The target is a hemerythrin-like domain-containing protein from Suillineae.

Target sequence: MSYPLPLLPSIPDNLENLDSRHALPHLMALMKNTLIRALNRIHACAPLITAGHTALPSFLDYVRSLLIHLNIHLEEDATFFSTNPLAEIATSETNPDTNVITESIVSLLSLVSDWIEDESTYCPSALSDGLSFGPRMVADMQVQIKMLTPMLLSSIISHSDLLELITDSVSRSSERSDMTFLLPFVLSHHDRTTSAHWPNIHKDGIEMLPTLMLSHSGYWQFAPFNPLTREIQSLSVISA

Starting minibinder sequence: MDYDFKKIKDKKEFRKFLKKLVKEYGDIQSIITIIFQFALNKAGLKPIKDPEEFQKRFKEVFKAFFN

A model of the two together, with the target as the first chain:
Amino acid sequence: MSYPLPLLPSIPDNLENLDSRHALPHLMALMKNTLIRALNRIHACAPLITAGHTALPSFLDYVRSLLIHLNIHLEEDATFFSTNPLAEIATSETNPDTNVITESIVSLLSLVSDWIEDESTYCPSALSDGLSFGPRMVADMQVQIKMLTPMLLSSIISHSDLLELITDSVSRSSERSDMTFLLPFVLSHHDRTTSAHWPNIHKDGIEMLPTLMLSHSGYWQFAPFNPLTREIQSLSVISA
Amino acid sequence: MDYDFKKIKDKKEFRKFLKKLVKEYGDIQSIITIIFQFALNKAGLKPIKDPEEFQKRFKEVFKAFFN
């Protein structure tokens, strides 16, 4: 398995009509696919943006922000499946050990930080090599989602109790997250054609989106979709 | 769906509110949407001109009402 990383199986529309034990693996796939698309974008951009490129500062910040949020996601995923009663079905398949992947992410973050401090040292091949954790991470995610069947989940937890655990998980992640990045990120890395109902964002959040984007104004040119229009976005700044 | 967020003053009241949402909606996306609407309300309303101030206030709400 190599780049571009394969996307996880997406669901049909009707997510709001599913019991949480049916919905969970689909919600996981939707969120994880935003991260996978971002990794694919970074991998595609790496050889196109060299030291001295006008987009390099924004690109490095985008990479750093993605890696920080990927690390938060992996840590929360591990915490979630270690929480009772989900711990009763925790195996190397449903809750894979992410230590090697996390170590790779931390090492790459350190390298990206060095490049931010001295952009003349940016090395595209070092970025691409630092992304080598991607195939293993996606393979683990494919197995995890496949194993989390409605039958398995129903054997250990009620709909209401699972819904509360998911809500607690989202709350923990949100506290750690930069929402000025995360909200535009999800909108710009989710393919609406795979699920039109996700993410369900309140109109107040949509109205604030242009303001939130100002915090990271140069990031969104690298995204596969425009965060405001949701339309497919080319890498025109890079490939022009 | 209008919710009286004024009555929710601490973590205990928020937990009660959350349990009520779980019973009422039954779907994850609706619950998440209402949680973020709550957080936006508690962080203070418009105008939010500075995204760093938004992030600071939003994070304070999550610390005060979530765990």
């Amino acid at each position: 398995m190599s780049y571009p990383l394969p996307l996880l199986p997406s669901i049909p529309d009707n997510l709001e009509n599913l019991d949480s034990r049916h919905a969970l693996p689909h919600l996981m796939a939707l969120m994880k696919n935003t991260l996978i698309r971002a990794l694919n974008r970074i991998h595609a951009c790496a050889p196109l943006i060299t030291a001295g490129h006008t987009a390099l500062p924004s690109f490095l910040d985008y990479v750093r922000s993605l890696l920080i949020h990927l690390n938060i996601h992996l840590e929360e995923d591990a915490t979630f499946f270690s929480t009772n009663p989900l711990a009763e079905i925790a195996t190397s398949e449903t809750n894979p050990d992410t230590n090697v992947i996390t170590e790779s992410i931390v090492s790459l973050l350190s390298l990206v930080s060095d490049w931010i401090e001295d952009e003349s040292t940016y090395c595209p091949s070092a970025l691409s090599d630092g992304l080598s954790f991607g195939p293993r991470m996606v393979a683990d995610m494919q197995v995890q989602i496949k194993m989390l069947t409605p039958m398995l989940l129903s054997s250990i937890i009620s709909h209401s109790d699972l819904l509360e655990l998911i809500t607690d998980s989202v709350s923990r992640s949100s506290e750690r997250s930069d929402m000025t990045f995360l909200l535009p990120f999800v909108l710009s890395h989710h393919d609406r054609t795979t699920s039109a109902h996700w993410p369900n964002i309140h109109k107040d959040g949509i109205e604030m989106l242009p303001t939130l984007m100002l915090s990271h104004s140069g990031y969104w040119q690298f995204a596969p979709f425009n965060p405001l229009t949701r339309e497919i976005q080319s890498l025109s700044v890079i490939s022009a | 769906m209008d919710y009286d967020f004024k009555k929710i003053k601490d973590k205990k009241e928020f937990r009660k509110f959350l349990k009520k949402l779980v019973k009422e909606y039954g779907d994850i996306q609706s619950i998440i949407t209402i949680i973020f609407q709550f957080a936006l309300n508690k962080a203070g309303l418009k105008p939010i001109k500075d995204p760093e101030e938004f992030q600071k206030r939003f994070k304070e709400v999550f610390k005060a009402f979530f765990n």

All structures and outcomes described here are computed rather than measured, with each mutation judged by a prediction of the interface.

The first mutant carries Ile31Val, in the binder's second helix, where isoleucine rests against the target's Leu163 and Thr167. From the prediction, it seems that this variant binds much less strongly than the starting design. No reliable pose emerges. Valine is one carbon shorter and may leave a gap against the target's helix.

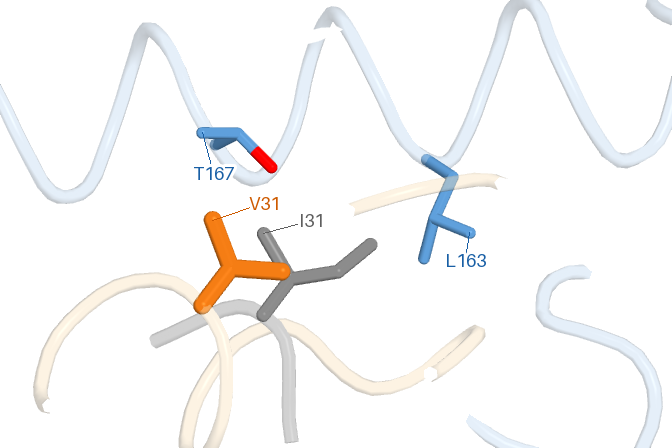
Ile31Val laid onto the earlier pose beside the target's Leu163 and Thr167, with the old side chain gray, the new one orange and target residues blue. Throughout, dashed lines are the polar contacts of just the one model drawn; the description keeps to bonds found in a majority of the models.

The next mutant combines Val22Arg, Gln37Arg and Lys46Leu. In the first helix, Val22 meets the target's Ser160, Leu163 and Glu164; in the second, Gln37 hydrogen-bonds to its His202; and Lys46, in a loop, grazes its Asp204. This form is predicted to perform far worse than the starting design. Its placement is uncertain. Either long, charged arginine could disrupt a close fit, but the three effects cannot be separated.

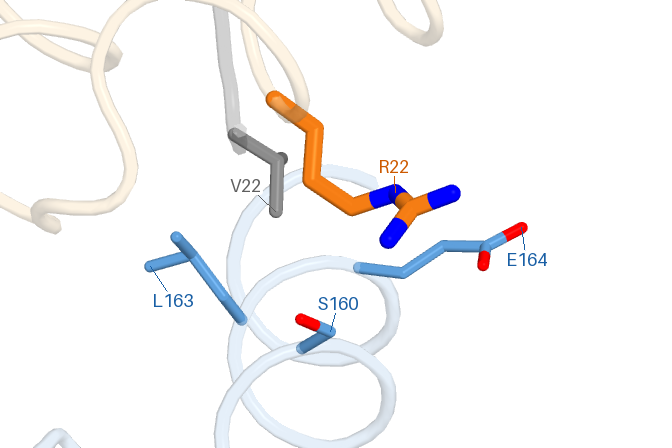
Val22Arg with the target's Ser160, Leu163 and Glu164.

Leu18Trp replaces a first-helix leucine that lies against the target's Thr167. With this mutation, the modeled complex appears less stable than the original. The binder has no well-defined position, and one possible cause is that the broad, rigid indole ring fits poorly between the two helices.

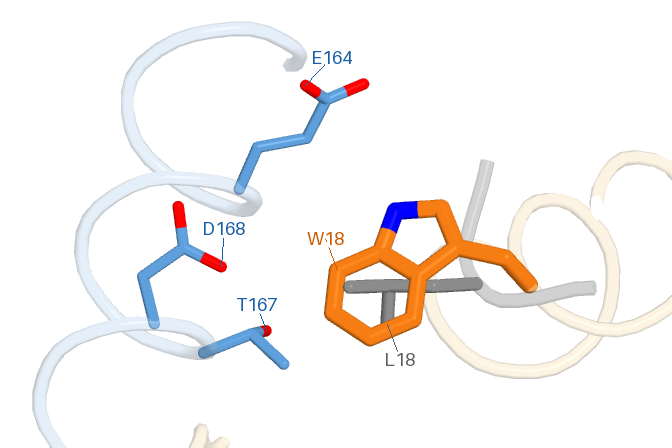
Leu18Trp laid onto the earlier pose near the target's Glu164, Thr167 and Asp168.

Ile31His, Gln55His and Lys63Glu come together. Ile31 contacts the target's Leu163 and Thr167, while in the third helix Gln55 hydrogen-bonds to the target backbone at Ser177 and Met179, and Lys63 brushes its Glu175. The combination is expected to weaken binding greatly. No dependable pose results. A polar ring against Leu163 and a negative charge near Glu175 are both plausible liabilities, though neither is isolated.

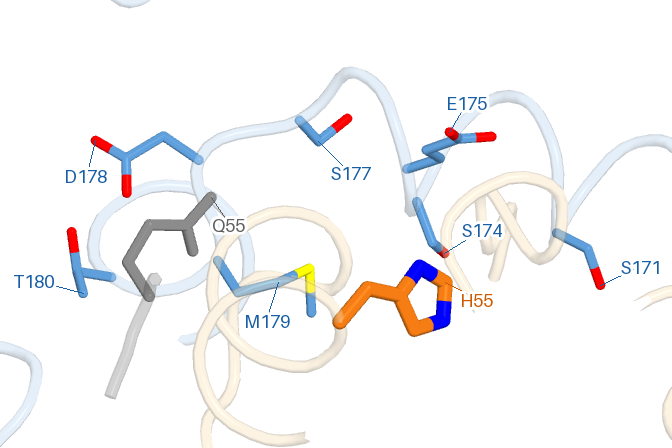
Gln55His laid onto the earlier pose, with target residues including Ser177, Asp178 and Met179.

Ile28Asp, Gln29Glu and Leu40Ile all fall in the second helix. Ile28 nestles among the target's Leu27, Leu163 and Ile166; Gln29 hydrogen-bonds to its backbone at His197 and Asn200; and Leu40 touches its Met208. Modeling suggests that the trio loosens binding sharply, and leaves the pose unresolved. Aspartate would put a charge in a hydrophobic pocket and glutamate lacks glutamine's hydrogen-bond donor, so either could contribute.

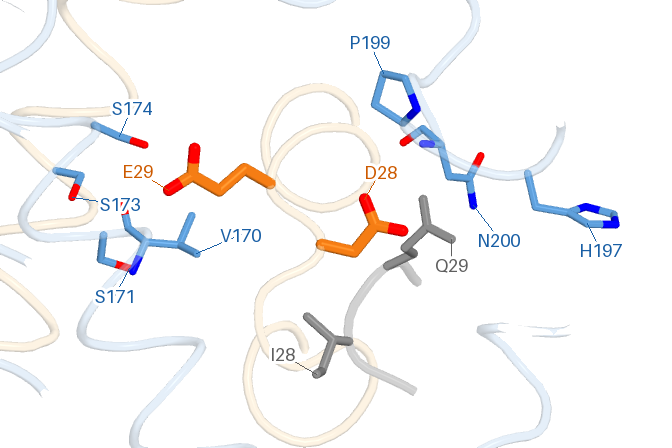
Gln29Glu and Ile28Asp laid onto the earlier pose, with target residues including Val170, His197 and Asn200.

Lys46Pro alters the loop between the second and third helices, where lysine only skims the target's Asp204. This variant seems, by prediction, to bind less strongly than the starting design. It cannot be placed with confidence. So faint a contact explains little, although proline may restrict the loop's shape.

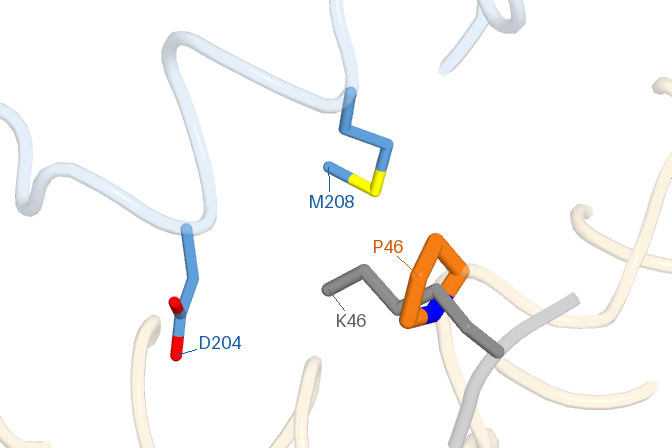
Lys46Pro with the target's Asp204 and Met208.

Ile28Leu substitutes an isomer for the binder isoleucine lodged among the target's Leu27, Leu163 and Ile166. The leucine form performs worse than the starting design in the calculation, and its pose is uncertain. Since size and hydrophobicity are preserved, the pocket probably responds to where the side chain branches.

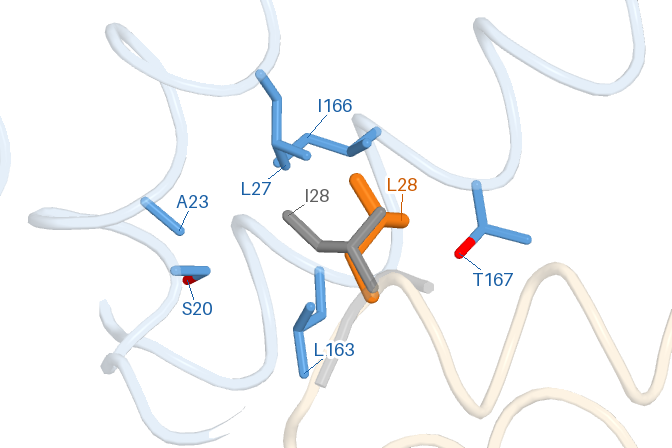
Ile28Leu with target residues including Leu27, Leu163 and Ile166.

Gln29Met changes the neighboring binder residue, which lies along the target's Trp198 and hydrogen-bonds to the backbone of His197 and Asn200. The predicted complex appears far less stable than the original. No trustworthy arrangement is found. Methionine has a similar reach but no amide, which suggests that this target loop needs a hydrogen-bonding partner.

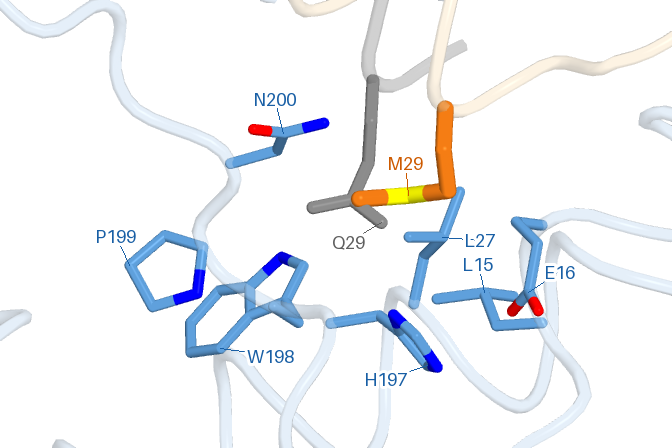
Gln29Met with target residues including His197, Trp198 and Asn200.

Asp27Glu lengthens the loop residue just before the binder's second helix, which touches the target's Glu16. The mutation is expected to weaken binding severely. Again the pose is undetermined. Aspartate often caps the start of a helix, a role glutamate fills less well, and the longer chain might also bring like charges closer.

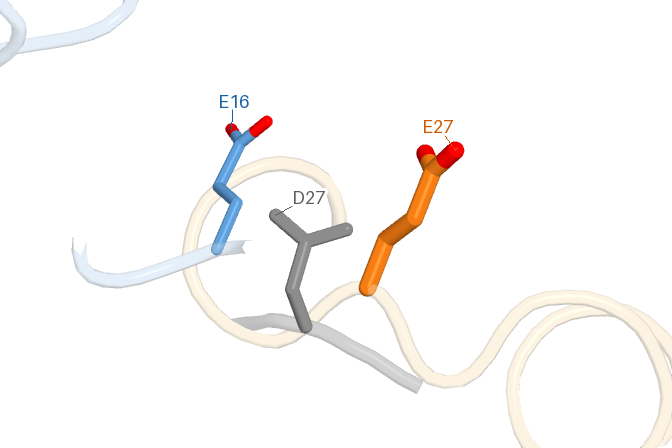
Asp27Glu with the target's Glu16.

Phe66Ile lies at the end of the third helix, where the aromatic ring leans on the target's Ser171. The modeled complex suggests that it tightens binding greatly relative to the starting design. Ile66 itself hardly reaches Ser171, but the binder's Asn67 now hydrogen-bonds to that residue's backbone. The binder's Arg15 gains a salt bridge to the target's Glu164, and its Ile32 replaces Ile35 against the target's Thr167. Removing the ring may let the binder settle more closely. This mutant becomes the best design so far, and Ile66 is carried forward.

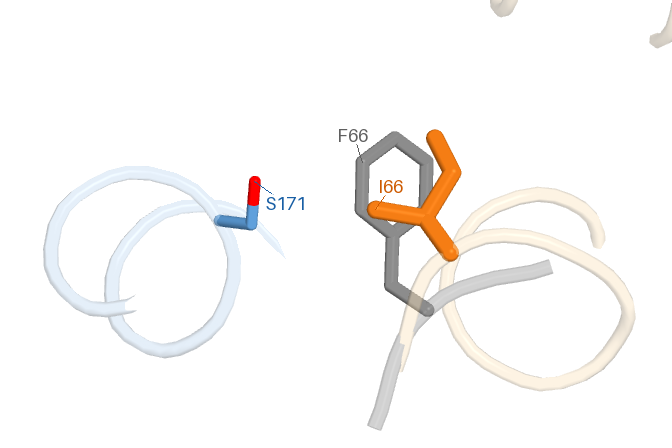
Phe66Ile with the target's Ser171.

Val22Ile, Leu45His and Phe62Leu are then added together. Val22 contacts the target's Ser160 and Leu163, the loop residue Leu45 has no consistent partner, and Phe62, in the third helix, covers the target's Ser171, Ser174 and Glu175. It seems from the model that this variant binds much less strongly than the best design so far. Ile22 also reaches Glu164, His45 grazes the target's Asp204 and Met208, and Leu62 loses Ser171. Elsewhere, contacts with the target's Thr167 and Met179 are rearranged. The smaller residue at 62 may cover its site less well, but no single cause is established.

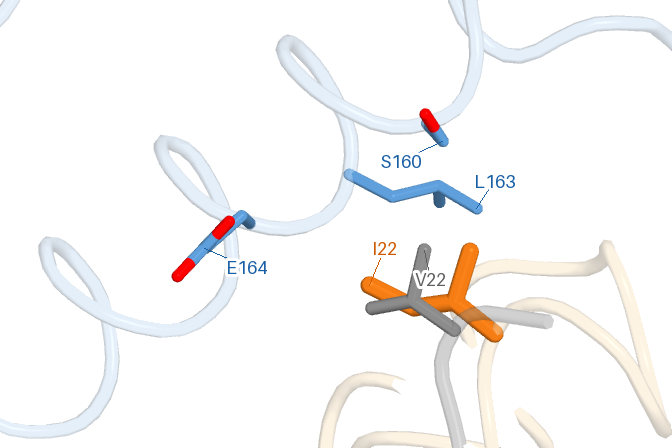
Val22Ile with the target's Ser160, Leu163 and Glu164.

Leu45His is next made alone, at the same loop position without a lasting target contact. This form is computed to perform far worse than the best design so far. Histidine finds no regular partner either, and the binder's Asn67 loses touch with the target's Arg172. These contacts do not explain so large a drop, which Leu45His may also have contributed to in the preceding mutant.

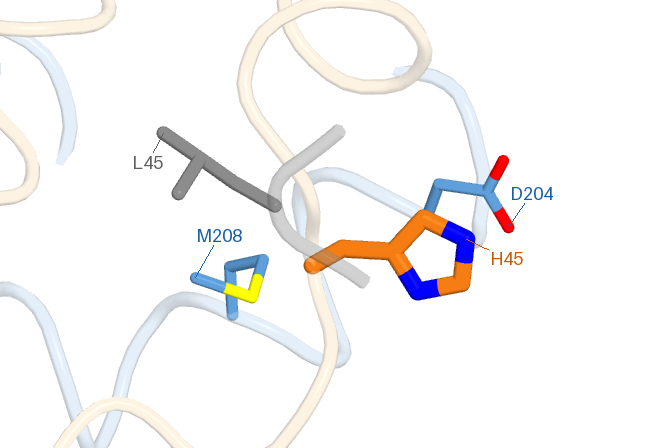
Leu45His with the target's Asp204 and Met208.

Ile48His affects the same loop, where isoleucine sits against the target's Met208. The modeled complex appears much less stable than that of the best design so far. The binder shifts, His48 meets the target's Thr211 instead, and the binder's Ile28, Ile31 and Ile32 all lose the target's Thr167. A hydrophobic contact here probably helps hold the binder in register.

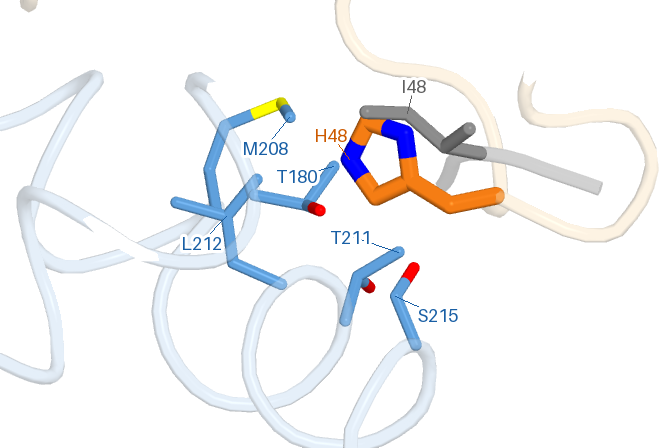
Ile48His, with the old binder laid onto the new pose, beside target residues including Met208 and Thr211.

Gln55Ala removes the third-helix amide that hydrogen-bonds to the target backbone at Ser177 and Met179 and touches Asp178. It is expected to leave binding about level with the best design so far, and is not kept. Alanine only brushes that target loop, while the binder's Thr33 gains a hydrogen bond to the target's Asn200. The lost bonds may be worth little, or may be offset by such adjustments.

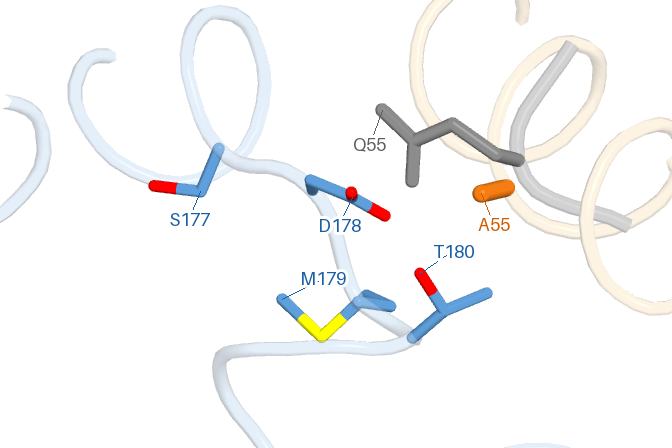
Gln55Ala with the target's Ser177, Asp178, Met179 and Thr180.

Phe54Met replaces the adjacent binder ring, which lies among the target's Met179, Met208 and Leu212. The model suggests that it loosens binding drastically compared with the best design so far. No convincing pose remains. Methionine is hydrophobic too, but its slender, flexible chain probably cannot fill this site as a flat ring does.

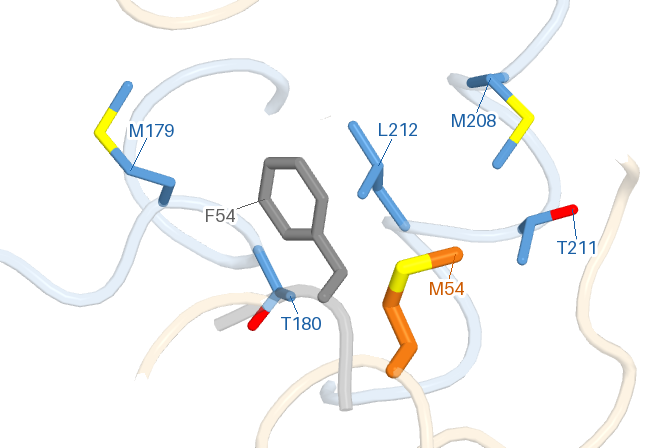
Phe54Met with target residues including Met179, Met208 and Leu212.

Another mutant combines Val22Ile, Leu45His and Pro47Glu. Val22 touches the target's Ser160 and Leu163, and neither loop residue has a persistent target contact. This variant seems, in the prediction, to bind more strongly than the best design so far. Ile22 extends to the target's Glu164, His45 settles against its Asp204 and Met208, and Glu47 makes no steady contact. The binder's Thr33 gains a hydrogen bond to the target's Asn200, although Ile31, Phe36 and Leu40 each lose a contact. Given the earlier results with His45, replacing proline may free the loop to position the histidine, but no mutant isolates this. All three mutations are carried forward.

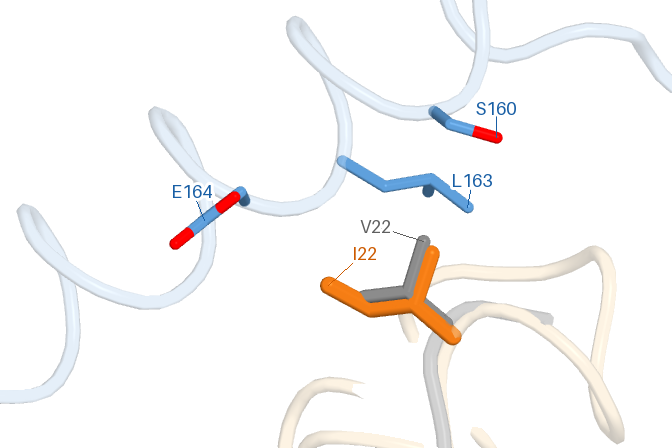
Val22Ile with the target's Ser160, Leu163 and Glu164.

Leu18Lys puts a positive charge in place of the first-helix leucine resting on the target's Thr167. This form is predicted to perform on a par with the best design so far, and is not kept. Lys18 hydrogen-bonds to Thr167 and forms a salt bridge with the target's Asp168, but the binder's Arg15 loses its bridges to Glu164 and Asp168. The gain and loss probably cancel, with a flexible chain fitting where tryptophan apparently did not.

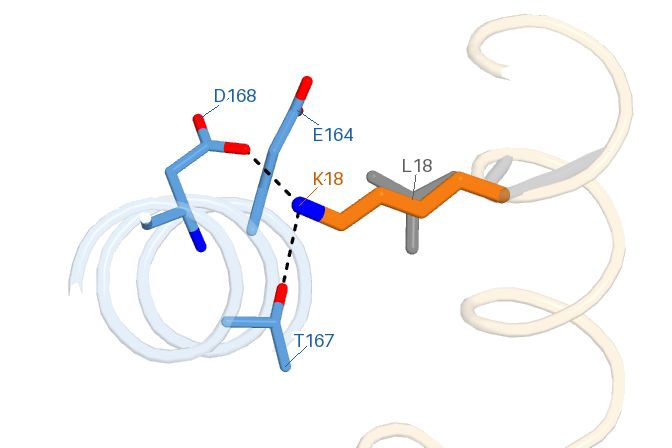
Leu18Lys with the target's Glu164, Thr167 and Asp168.

The best design overall carries Val22Ile, Leu45His, Pro47Glu and Phe66Ile. It is predicted to bind far better than the starting design, with a confidently modeled interface.

Final sequence: MDYDFKKIKDKKEFRKFLKKLIKEYGDIQSIITIIFQFALNKAGHKEIKDPEEFQKRFKEVFKAFIN

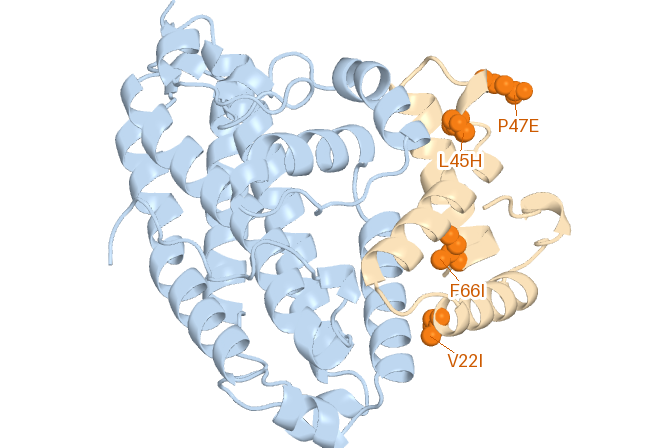
The final complex, with the target pale blue, the binder pale orange and side chains that differ from the start as orange spheres.

Against this target, the predictions favor closely fitted hydrophobic side chains in two places. The binder's Ile28 and Ile31 cover the patch around the target's Leu163, flanked by Ile22 and Ile32, while Phe54 lies against the target's Met208 and Leu212. Even conservative substitutions at binder positions 28, 31 and 54 are disfavored. Between these patches, the models prefer glutamine at 29 to bond with the target backbone at His197 and Asn200, preceded by aspartate at 27. The amide at 55, by contrast, appears dispensable.

The target's Glu164 and Asp168 suit positive charges on the first helix, supplied by Arg15 and Lys19, and a further lysine at 18 brings no predicted benefit. Isoleucine is favored over phenylalanine at binder position 66, where it leaves Asn67 to engage the target's Ser171. In the loop, His45 is favored only in the combination with Ile22 and Glu47. The predictions argue against introducing that histidine alone, and against tryptophan at 18, proline at 46 and histidine in place of the hydrophobic Ile48.